# A minibinder for a plasmid stabilization system protein

The target is a plasmid stabilization system protein from Pirellulales, possibly a single domain of it. The site spans exposed strands, their adjoining loops and neighboring helices, and the binder is a 94-residue miniprotein. All structures and binding outcomes here are computed, not measured.

Target sequence: MSDRPLFIRPEAKQDLGEARAWYDQQQEGLGSEFLAKVYERFEEIEQSPQHYAAGYHGVRAANVDRFPYIVRFAEINSRIEVIAVHHGSRNPSEWRRRAGN

Starting binder: QEYYDLLIPLKSKKSVELAIEAGKEVGITNYNLNDKGNLMFYIPEEELSEEIEKELEELWEEISNILEENGTDSLDDEDAEKIIEKFKKILEKR

The predicted pose of the binder on its target:
């Protein structure tokens, strides 16, 4: 339980705020639904991080239910760090840059 | 084993089924399909040349431009069909 605590990087928190705002502009309440699905995935990542395939620099990818978004995370500093939450069609360079830090 | 992950942003079950069939035709059967239909392919990174990765990045850019023009987060069925065919053509080159 406490062996793999989940930490959301500030950049990933900003990602969440931007996505939530975008979805709220599309439909009232949709941003809240998006966040609910993201946090549901965070819980599953915390419970079973090795379920998700690893890529560049060992960074794993989990898709968000219902929405075309990807959670990027890795085991860093003896914890699970969420590096980015981005739309699946976005150029990978930004989250790859974050993984290099 | 490192994977190149690829999410095609689809909004209908029809388009998801089309994408799964396209992946099967090119030998990509490793994917994650959540209860609500999000589809993400996992391709072993060693199977992709630099040229193929560049073509996939160009495909992502094309998808991003379509979504921006339409103000949406997912492809309609017509655009999805075209994108899935391009995805298949790129990966056939493996």
């Amino acid at each position: 339980m406490s062996d793999r605590p989940l930490f959301i990087r500030p950049e990933a928190k900003q990602d969440l705020g931007e996505a939530r705002a975008w979805y709220d502009q599309q439909q009232e309440g949709l941003g809240s639904e998006f966040l609910a699905k993201v946090y549901e995935r965070f819980e599953e990542i915390e419970q079973s991080p090795q379920h998700y395939a690893a890529g560049y620099h060992g960074v794993r990818a989990a898709n968000v239910d219902r929405f075309p978004y990807i959670v990027r995370f890795a085991e860093i500093n003896s914890r699970i760090e969420v590096i980015a939450v981005h739309h699946g069609s976005r150029n990978p360079s930004e989250w790859r840059r974050r993984a290099g830090n | 084993q490192e994977y190149y992950d690829l999410l095609i942003p689809l909004k209908s079950k029809k388009s998801v089924e089309l994408a799964i069939e396209a992946g099967k035709e090119v030998g990509i059967t490793n994917y994650n399909l959540n209860d609500k239909g999000n589809l993400m392919f996992y391709i072993p990174e060693e199977e992709l040349s630099e040229e193929i990765e560049k073509e996939l990045e160009e495909l992502w850019e094309e998808i991003s431009n379509i979504l921006e023009e339409n103000g949406t987060d997912s492809l309609d069925d017509e655009d999805a069909e075209k994108i899935i065919e391009k995805f298949k053509k790129i990966l056939e080159k493996r």

The binder's first and third strands lie over target Ala53, Asn63, Pro68 and Ile70. Its second helix faces target Ser89 and Pro92, and one of its loops reaches target Trp22 and Tyr23. Each step edits the best design so far and is compared with it.

## 1. Gln1Asn

Shortening the binder's first residue with Gln1Asn seems to hurt predicted binding badly. The loop glutamine only grazes target Ala54, yet the variant cannot be placed reliably on the target. So faint a contact does not explain the loss, and the starting design stays.

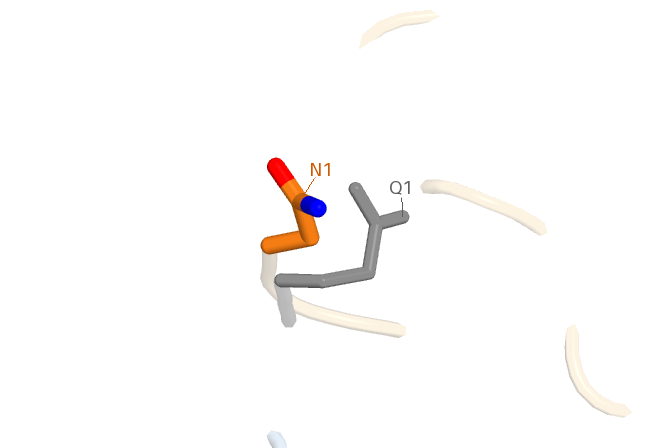
Gln1Asn, with the old side chain gray and the new one orange; target residues, blue in these close-ups, are too distant to appear here. In every panel, a dashed line is a polar contact in that particular model; the text counts only contacts that most of the models share.

## 2. Met40Ala

With Met40Ala, computed binding stays about level. In the binder's third strand, methionine covers target Ala61, Asn63 and Ile70, whereas alanine just reaches Asn63. Elsewhere, binder Glu53 gains a salt bridge to target Arg96, and binder Ser64 a hydrogen bond to the target's Ser89 backbone. These may offset the lost packing, but the edit is not kept.

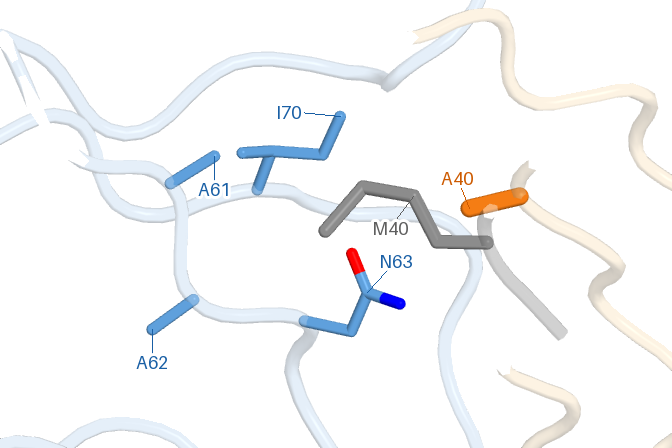
Met40Ala beside target Ala61, Ala62, Asn63 and Ile70.

## 3. Asp5Asn

In the model, Asp5Asn appears to compromise binding severely. The aspartate, in the binder's first strand, forms a salt bridge with target Arg72, and the variant has no dependable docking position. Asparagine has nearly the same shape but no charge, which suggests that the charge pair anchors this strand. Asp5 stays.

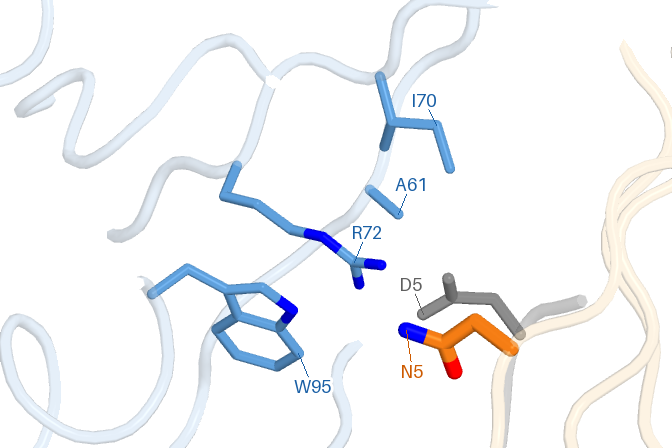
Asp5Asn with target Ala61, Ile70, Arg72 and Trp95.

## 4. Asp73Trp

Asp73Trp is predicted to be detrimental to binding. The binder's loop aspartate rests against target Trp22, Tyr23 and Pro68, hydrogen-bonds to Tyr23, and reaches target His87 through a backbone hydrogen bond. Tryptophan keeps Trp22 and Tyr23 and adds target Gln26, Leu30 and Phe67, but loses Pro68 and both bonds. A large ring apparently substitutes poorly for a compact acid here, and it is dropped.

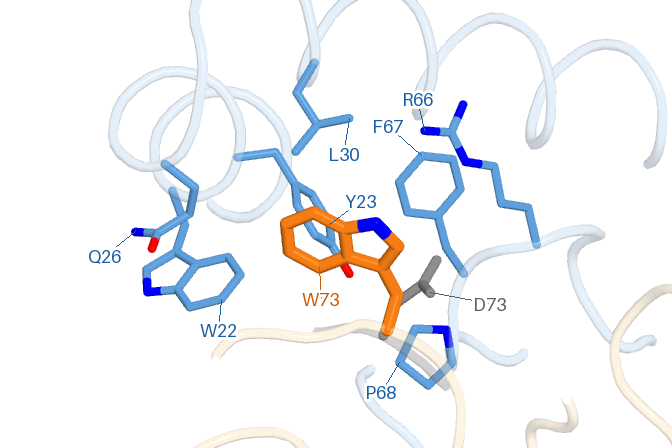
Asp73Trp near target Trp22, Tyr23, Gln26, Leu30 and Phe67, with the old binder laid onto the new pose.

## 5. Gln1Gly

Calculations indicate that Gln1Gly disfavors complex formation. Glycine brushes target Ala54 just as glutamine does, so the contacts again offer no explanation. The binder keeps Gln1.

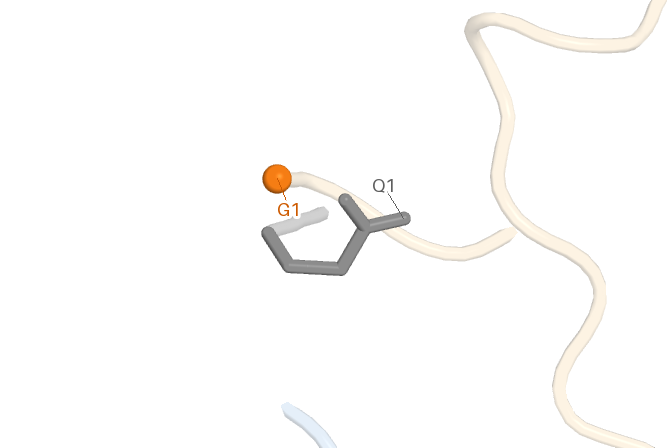
Gln1Gly, with no target residue near enough to draw.

## 6. Asp73Glu

Following Asp73Glu, the binder is expected to bind about as tightly as the best design so far. The longer acid lies against target Phe67 and Pro68, giving up the Trp22 contact and the hydrogen bonds to Tyr23 and His87. Those bonds therefore seem dispensable, and charge or modest size may matter more. With nothing gained, Asp73 remains.

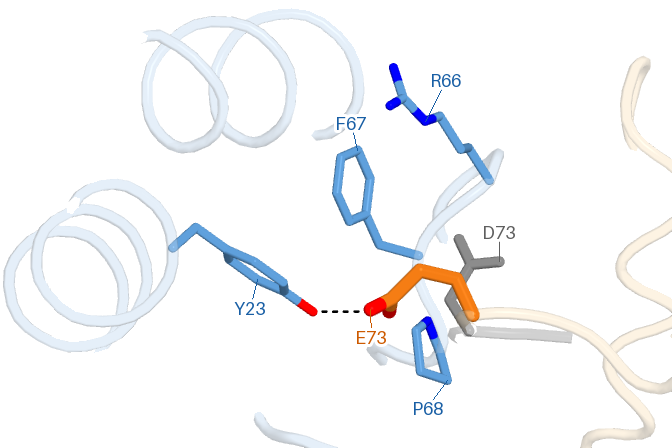
Asp73Glu near target Tyr23, Arg66, Phe67 and Pro68, with the old binder laid onto the new pose.

## 7. Asp73Tyr

The Asp73Tyr edit seems to hurt modelled binding. Tyrosine touches target Tyr23, Leu30, Phe67 and Pro68, without the aspartate's hydrogen bonds. Glutamate loses those bonds at no evident cost, so the likelier liability is aromatic bulk or the missing charge, even on this greasy patch. The edit is discarded.

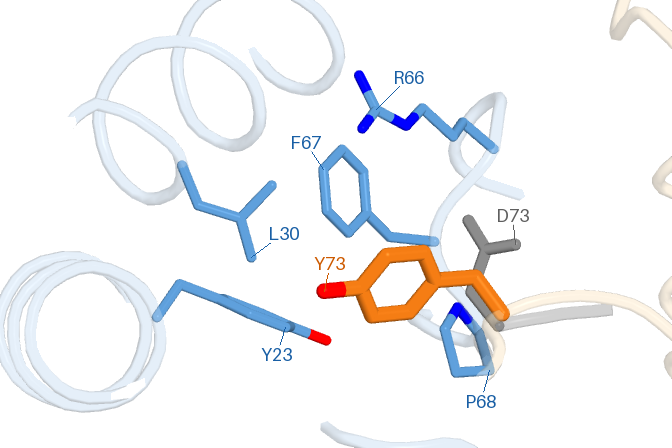
Asp73Tyr among target Tyr23, Leu30, Phe67 and Pro68, with the old binder laid onto the new pose.

## 8. Tyr3Val

With Tyr3Val, predicted binding goes down. This residue in the binder's first strand keeps its backbone hydrogen bond to the backbone of target Ala54, but valine loses the tyrosine's contact with target Ala53. Valine generally suits strands, so the cost plausibly comes from its shorter reach. Tyr3 is retained.

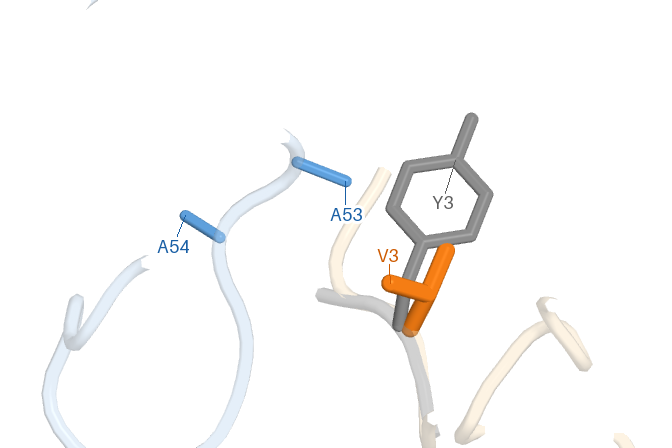
Tyr3Val beside target Ala53 and Ala54.

## 9. Gln1Met, Leu7Ile, Pro9Gln and Asp73Phe

Together, Gln1Met, Leu7Ile, Pro9Gln and Asp73Phe appear to compromise computed binding severely. Beforehand, the binder's first strand sets Leu7 against target Pro68, Ile70 and Gly88, and Pro9 against Pro68 and His87. The variant's placement is too uncertain to read new contacts. Positions 1 and 73 are already sensitive, so the two strand edits cannot be judged separately. None is kept.

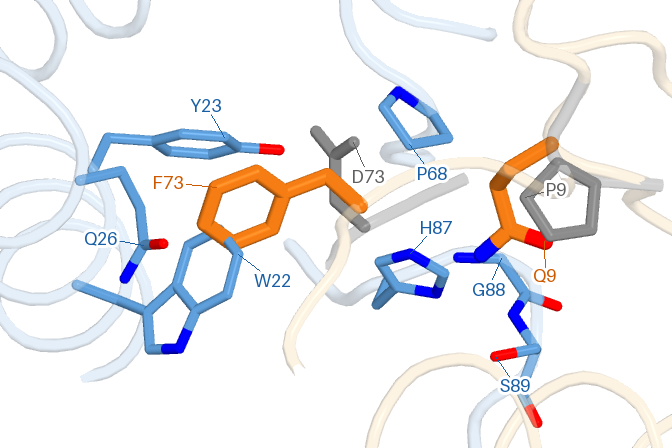
Asp73Phe and Pro9Gln near target Trp22, Tyr23, Pro68 and His87, with the variant laid onto the earlier design's pose.

## 10. Met40Thr

Applied to this binder, Met40Thr is predicted to be beneficial. Threonine trades methionine's packing against target Ala61, Asn63 and Ile70 for a hydrogen bond to Asn63. Binder Tyr42 also bonds to Asn63, and binder Leu7 gains a backbone hydrogen bond to target Ser89, although binder Lys36 now sits near the like-charged target Arg66.

Since alanine is neutral here, shrinking the side chain seems insufficient. The gain probably owes something to threonine's hydroxyl, a natural partner for an amide, and perhaps to its preference for strands. This becomes the best design so far.

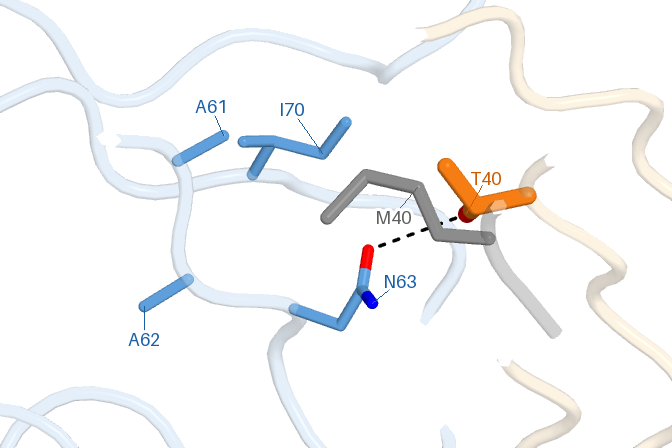
Met40Thr beside target Ala61, Ala62, Asn63 and Ile70.

## 11. Asn34Ser, Lys36His, Glu57Gln and Glu61Arg

Calculations indicate that Asn34Ser, Lys36His, Glu57Gln and Glu61Arg together strongly disfavor the complex. In the binder's second strand, Asn34 hydrogen-bonds to the backbone of target Val64 and Phe67, whereas serine bonds to target Asp65. In the following loop, His36 also bonds to Asp65 and removes the like-charge pairing with Arg66. On the binder's second helix, Gln57 still grazes target Pro92, but both it and Arg61 lose the light touch on target Asn91.

The binder shifts, gaining contacts with target His51, Ala53 and Ala61 while its Leu7 leaves Gly88 and Ser89 and its Pro9 leaves His87. That displacement may outweigh the new bonds, though no single edit can be blamed. All four are dropped.

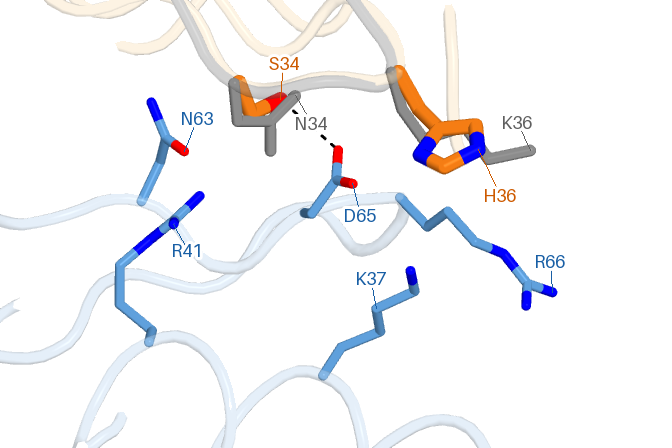
Asn34Ser and Lys36His near target Asn63, Asp65 and Arg66, with the old binder laid onto the new pose.

## 12. Trp60Tyr

Following Trp60Tyr, the binder is expected to hold the target about as tightly as before. From the second helix, tryptophan spans target Ser89, Arg90, Asn91 and Pro92, while tyrosine touches only Ser89 and Pro92. An aromatic face against the proline may supply most of what is needed. The design keeps Trp60 at this step.

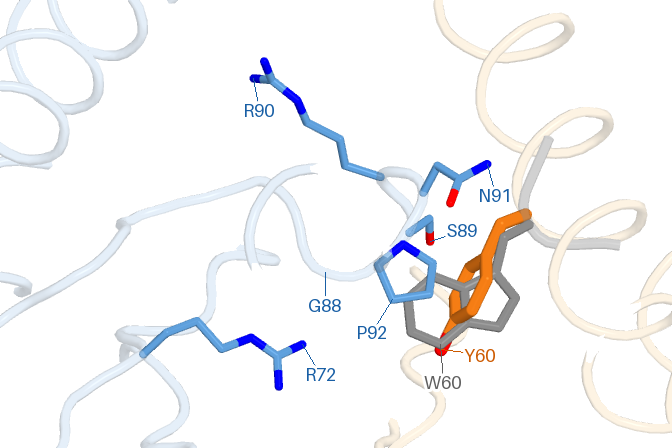
Trp60Tyr beside target Ser89, Arg90, Asn91 and Pro92.

## 13. Gln1Phe

The Gln1Phe edit seems to hurt predicted binding greatly, leaving no trustworthy model of the complex. Smaller and larger replacements have now both fared poorly, which glutamine's slight contact with target Ala54 cannot account for. Gln1 stays.

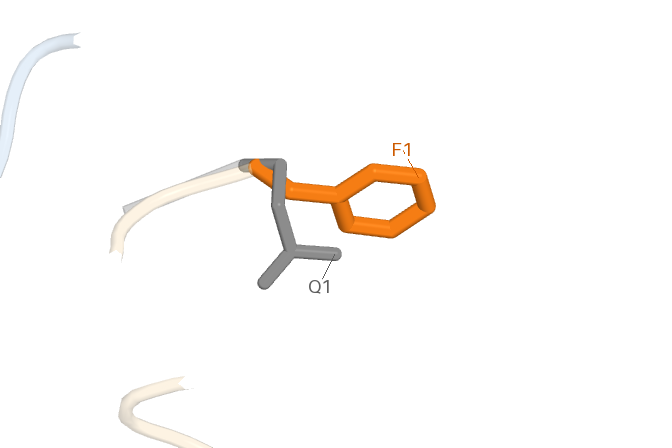
Gln1Phe, with no target residue within drawing range.

## 14. Asp5Glu, Leu7Phe, Lys36Arg and Leu67Lys

With Asp5Glu, Leu7Phe, Lys36Arg and Leu67Lys, computed binding falls sharply, and no reliable arrangement emerges. The edits lengthen the acid paired with target Arg72, enlarge the residue over target Pro68 and Ile70, keep a positive charge by target Arg66, and add one to the second helix where leucine skims target His87. Crowding or repulsion could contribute, but the effects are inseparable. The set is discarded.

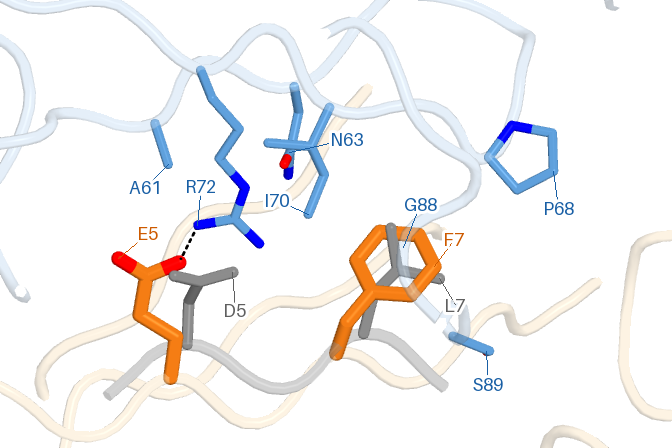
Leu7Phe and Asp5Glu near target Pro68, Ile70, Arg72 and Gly88.

## 15. Glu2Asn, Tyr3Thr, Glu61Gln and Thr72Ile

In the model, Glu2Asn, Tyr3Thr, Glu61Gln and Thr72Ile appear to compromise binding heavily. Originally, binder Glu2 lies against target Gly55 and Tyr3 pairs with the target's Ala54 backbone, while Glu61 and the loop residue Thr72 lightly touch target Asn91 and Trp22, respectively. The variant cannot be docked with confidence. Losing the Tyr3 ring echoes step 8, but is only one possible cause. Nothing carries forward.

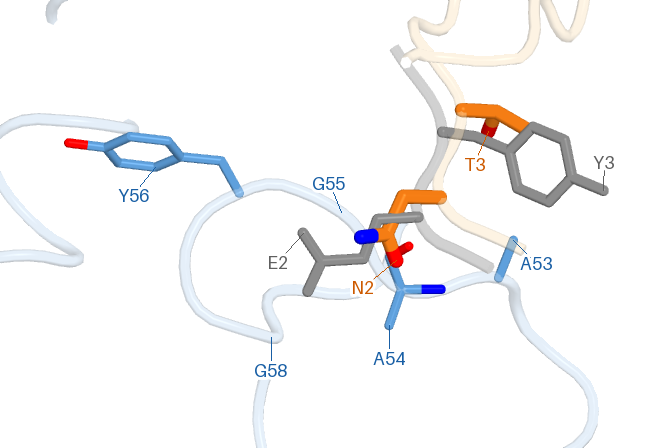
Glu2Asn and Tyr3Thr near target Ala53, Ala54, Gly55 and Tyr56.

## 16. Glu2Tyr, Leu7Met, Lys36Tyr and Ile63Met

As a group, Glu2Tyr, Leu7Met, Lys36Tyr and Ile63Met are predicted to benefit binding. In the binder's opening loop, Tyr2 extends the Gly55 contact to target Ala54 and Gly58, a surface whose tiny residues leave room for a flat ring. Met7 keeps leucine's contacts with target Pro68, Ile70 and Gly88, though not the backbone bond to Ser89. Tyr36 lies against target Arg66 without lysine's repelling charge. On the second helix, Met63 touches Ser89 more lightly than isoleucine does.

Binder Pro9 gains contact with target Pro68, while binder Asn34, Tyr42 and Ser64 lose hydrogen bonds to target Val64, Asn63 and Ser89, respectively. Broader packing and charge relief may outweigh these losses, but no edit earns individual credit. All four join Thr40 in the best design so far.

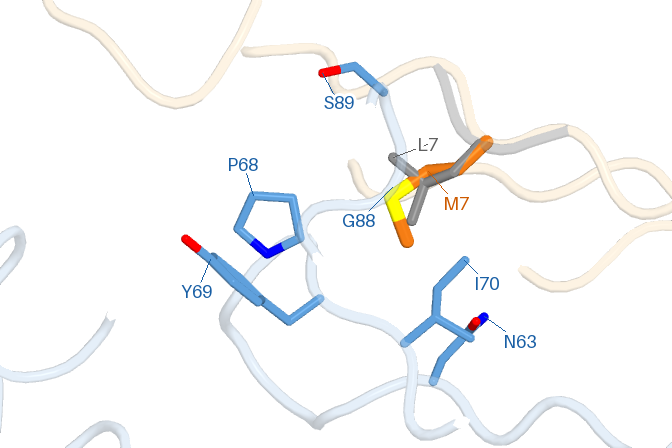
Leu7Met among target Pro68, Tyr69, Ile70, Gly88 and Ser89.

## 17. Trp60Tyr

On this background, calculations indicate that Trp60Tyr favors complex formation. Tyrosine gives up target Arg90 but holds Ser89, Pro92 and, unlike in step 12, Asn91. Binder Glu57 now rests against Asn91, and binder Met63 against Ser89. The smaller ring may let the edited helix settle more snugly, which would explain why a once-neutral edit now helps. It is kept.

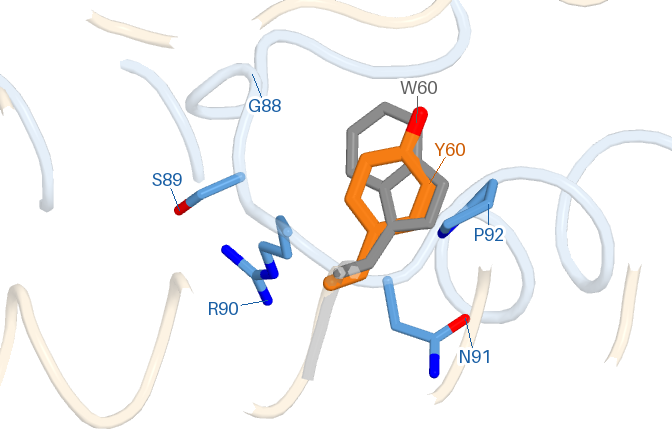
Trp60Tyr against target Gly88, Ser89, Arg90, Asn91 and Pro92.

## What the target asks of a binder

The best design overall carries Glu2Tyr, Leu7Met, Lys36Tyr, Met40Thr, Trp60Tyr and Ile63Met. Its interface is modelled with confidence, and it is predicted to bind far better than the starting design.

Final binder: QYYYDLMIPLKSKKSVELAIEAGKEVGITNYNLNDYGNLTFYIPEEELSEEIEKELEELYEEMSNILEENGTDSLDDEDAEKIIEKFKKILEKR

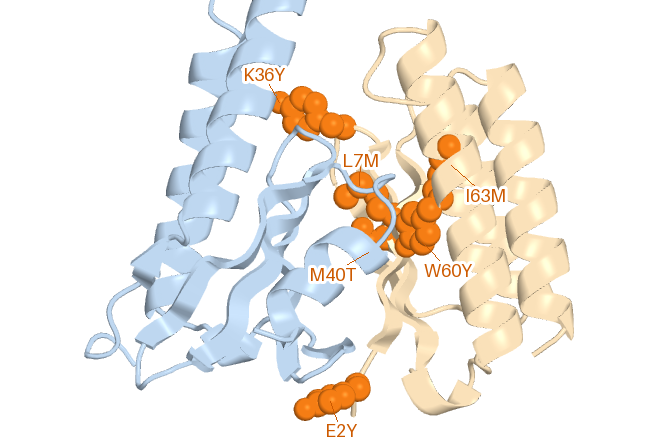
The final complex, with the target pale blue, the binder pale orange and side chains that differ from the start as orange spheres.

The predictions favor a binder whose first strand pairs with target Ala54, with tyrosine at position 3, aspartate at 5 facing target Arg72, and leucine or methionine at 7 and proline at 9 around target Pro68. They favor a small hydrogen-bonding side chain at 40 for target Asn63, an acid at 73 near target Tyr23 and Pro68, and an aromatic ring at 60 over target Pro92, with tyrosine preferred in the final setting. Tyrosines at 2 and 36, facing target Gly55 and Arg66, and methionine at 63 are supported only as part of a group.

The predictions argue against neutralizing Asp5, shrinking Tyr3, placing aromatics at 73, or shifting the binder away from the target's His87 to Ser89 stretch. They also favor leaving Gln1 alone, for reasons its contacts do not reveal.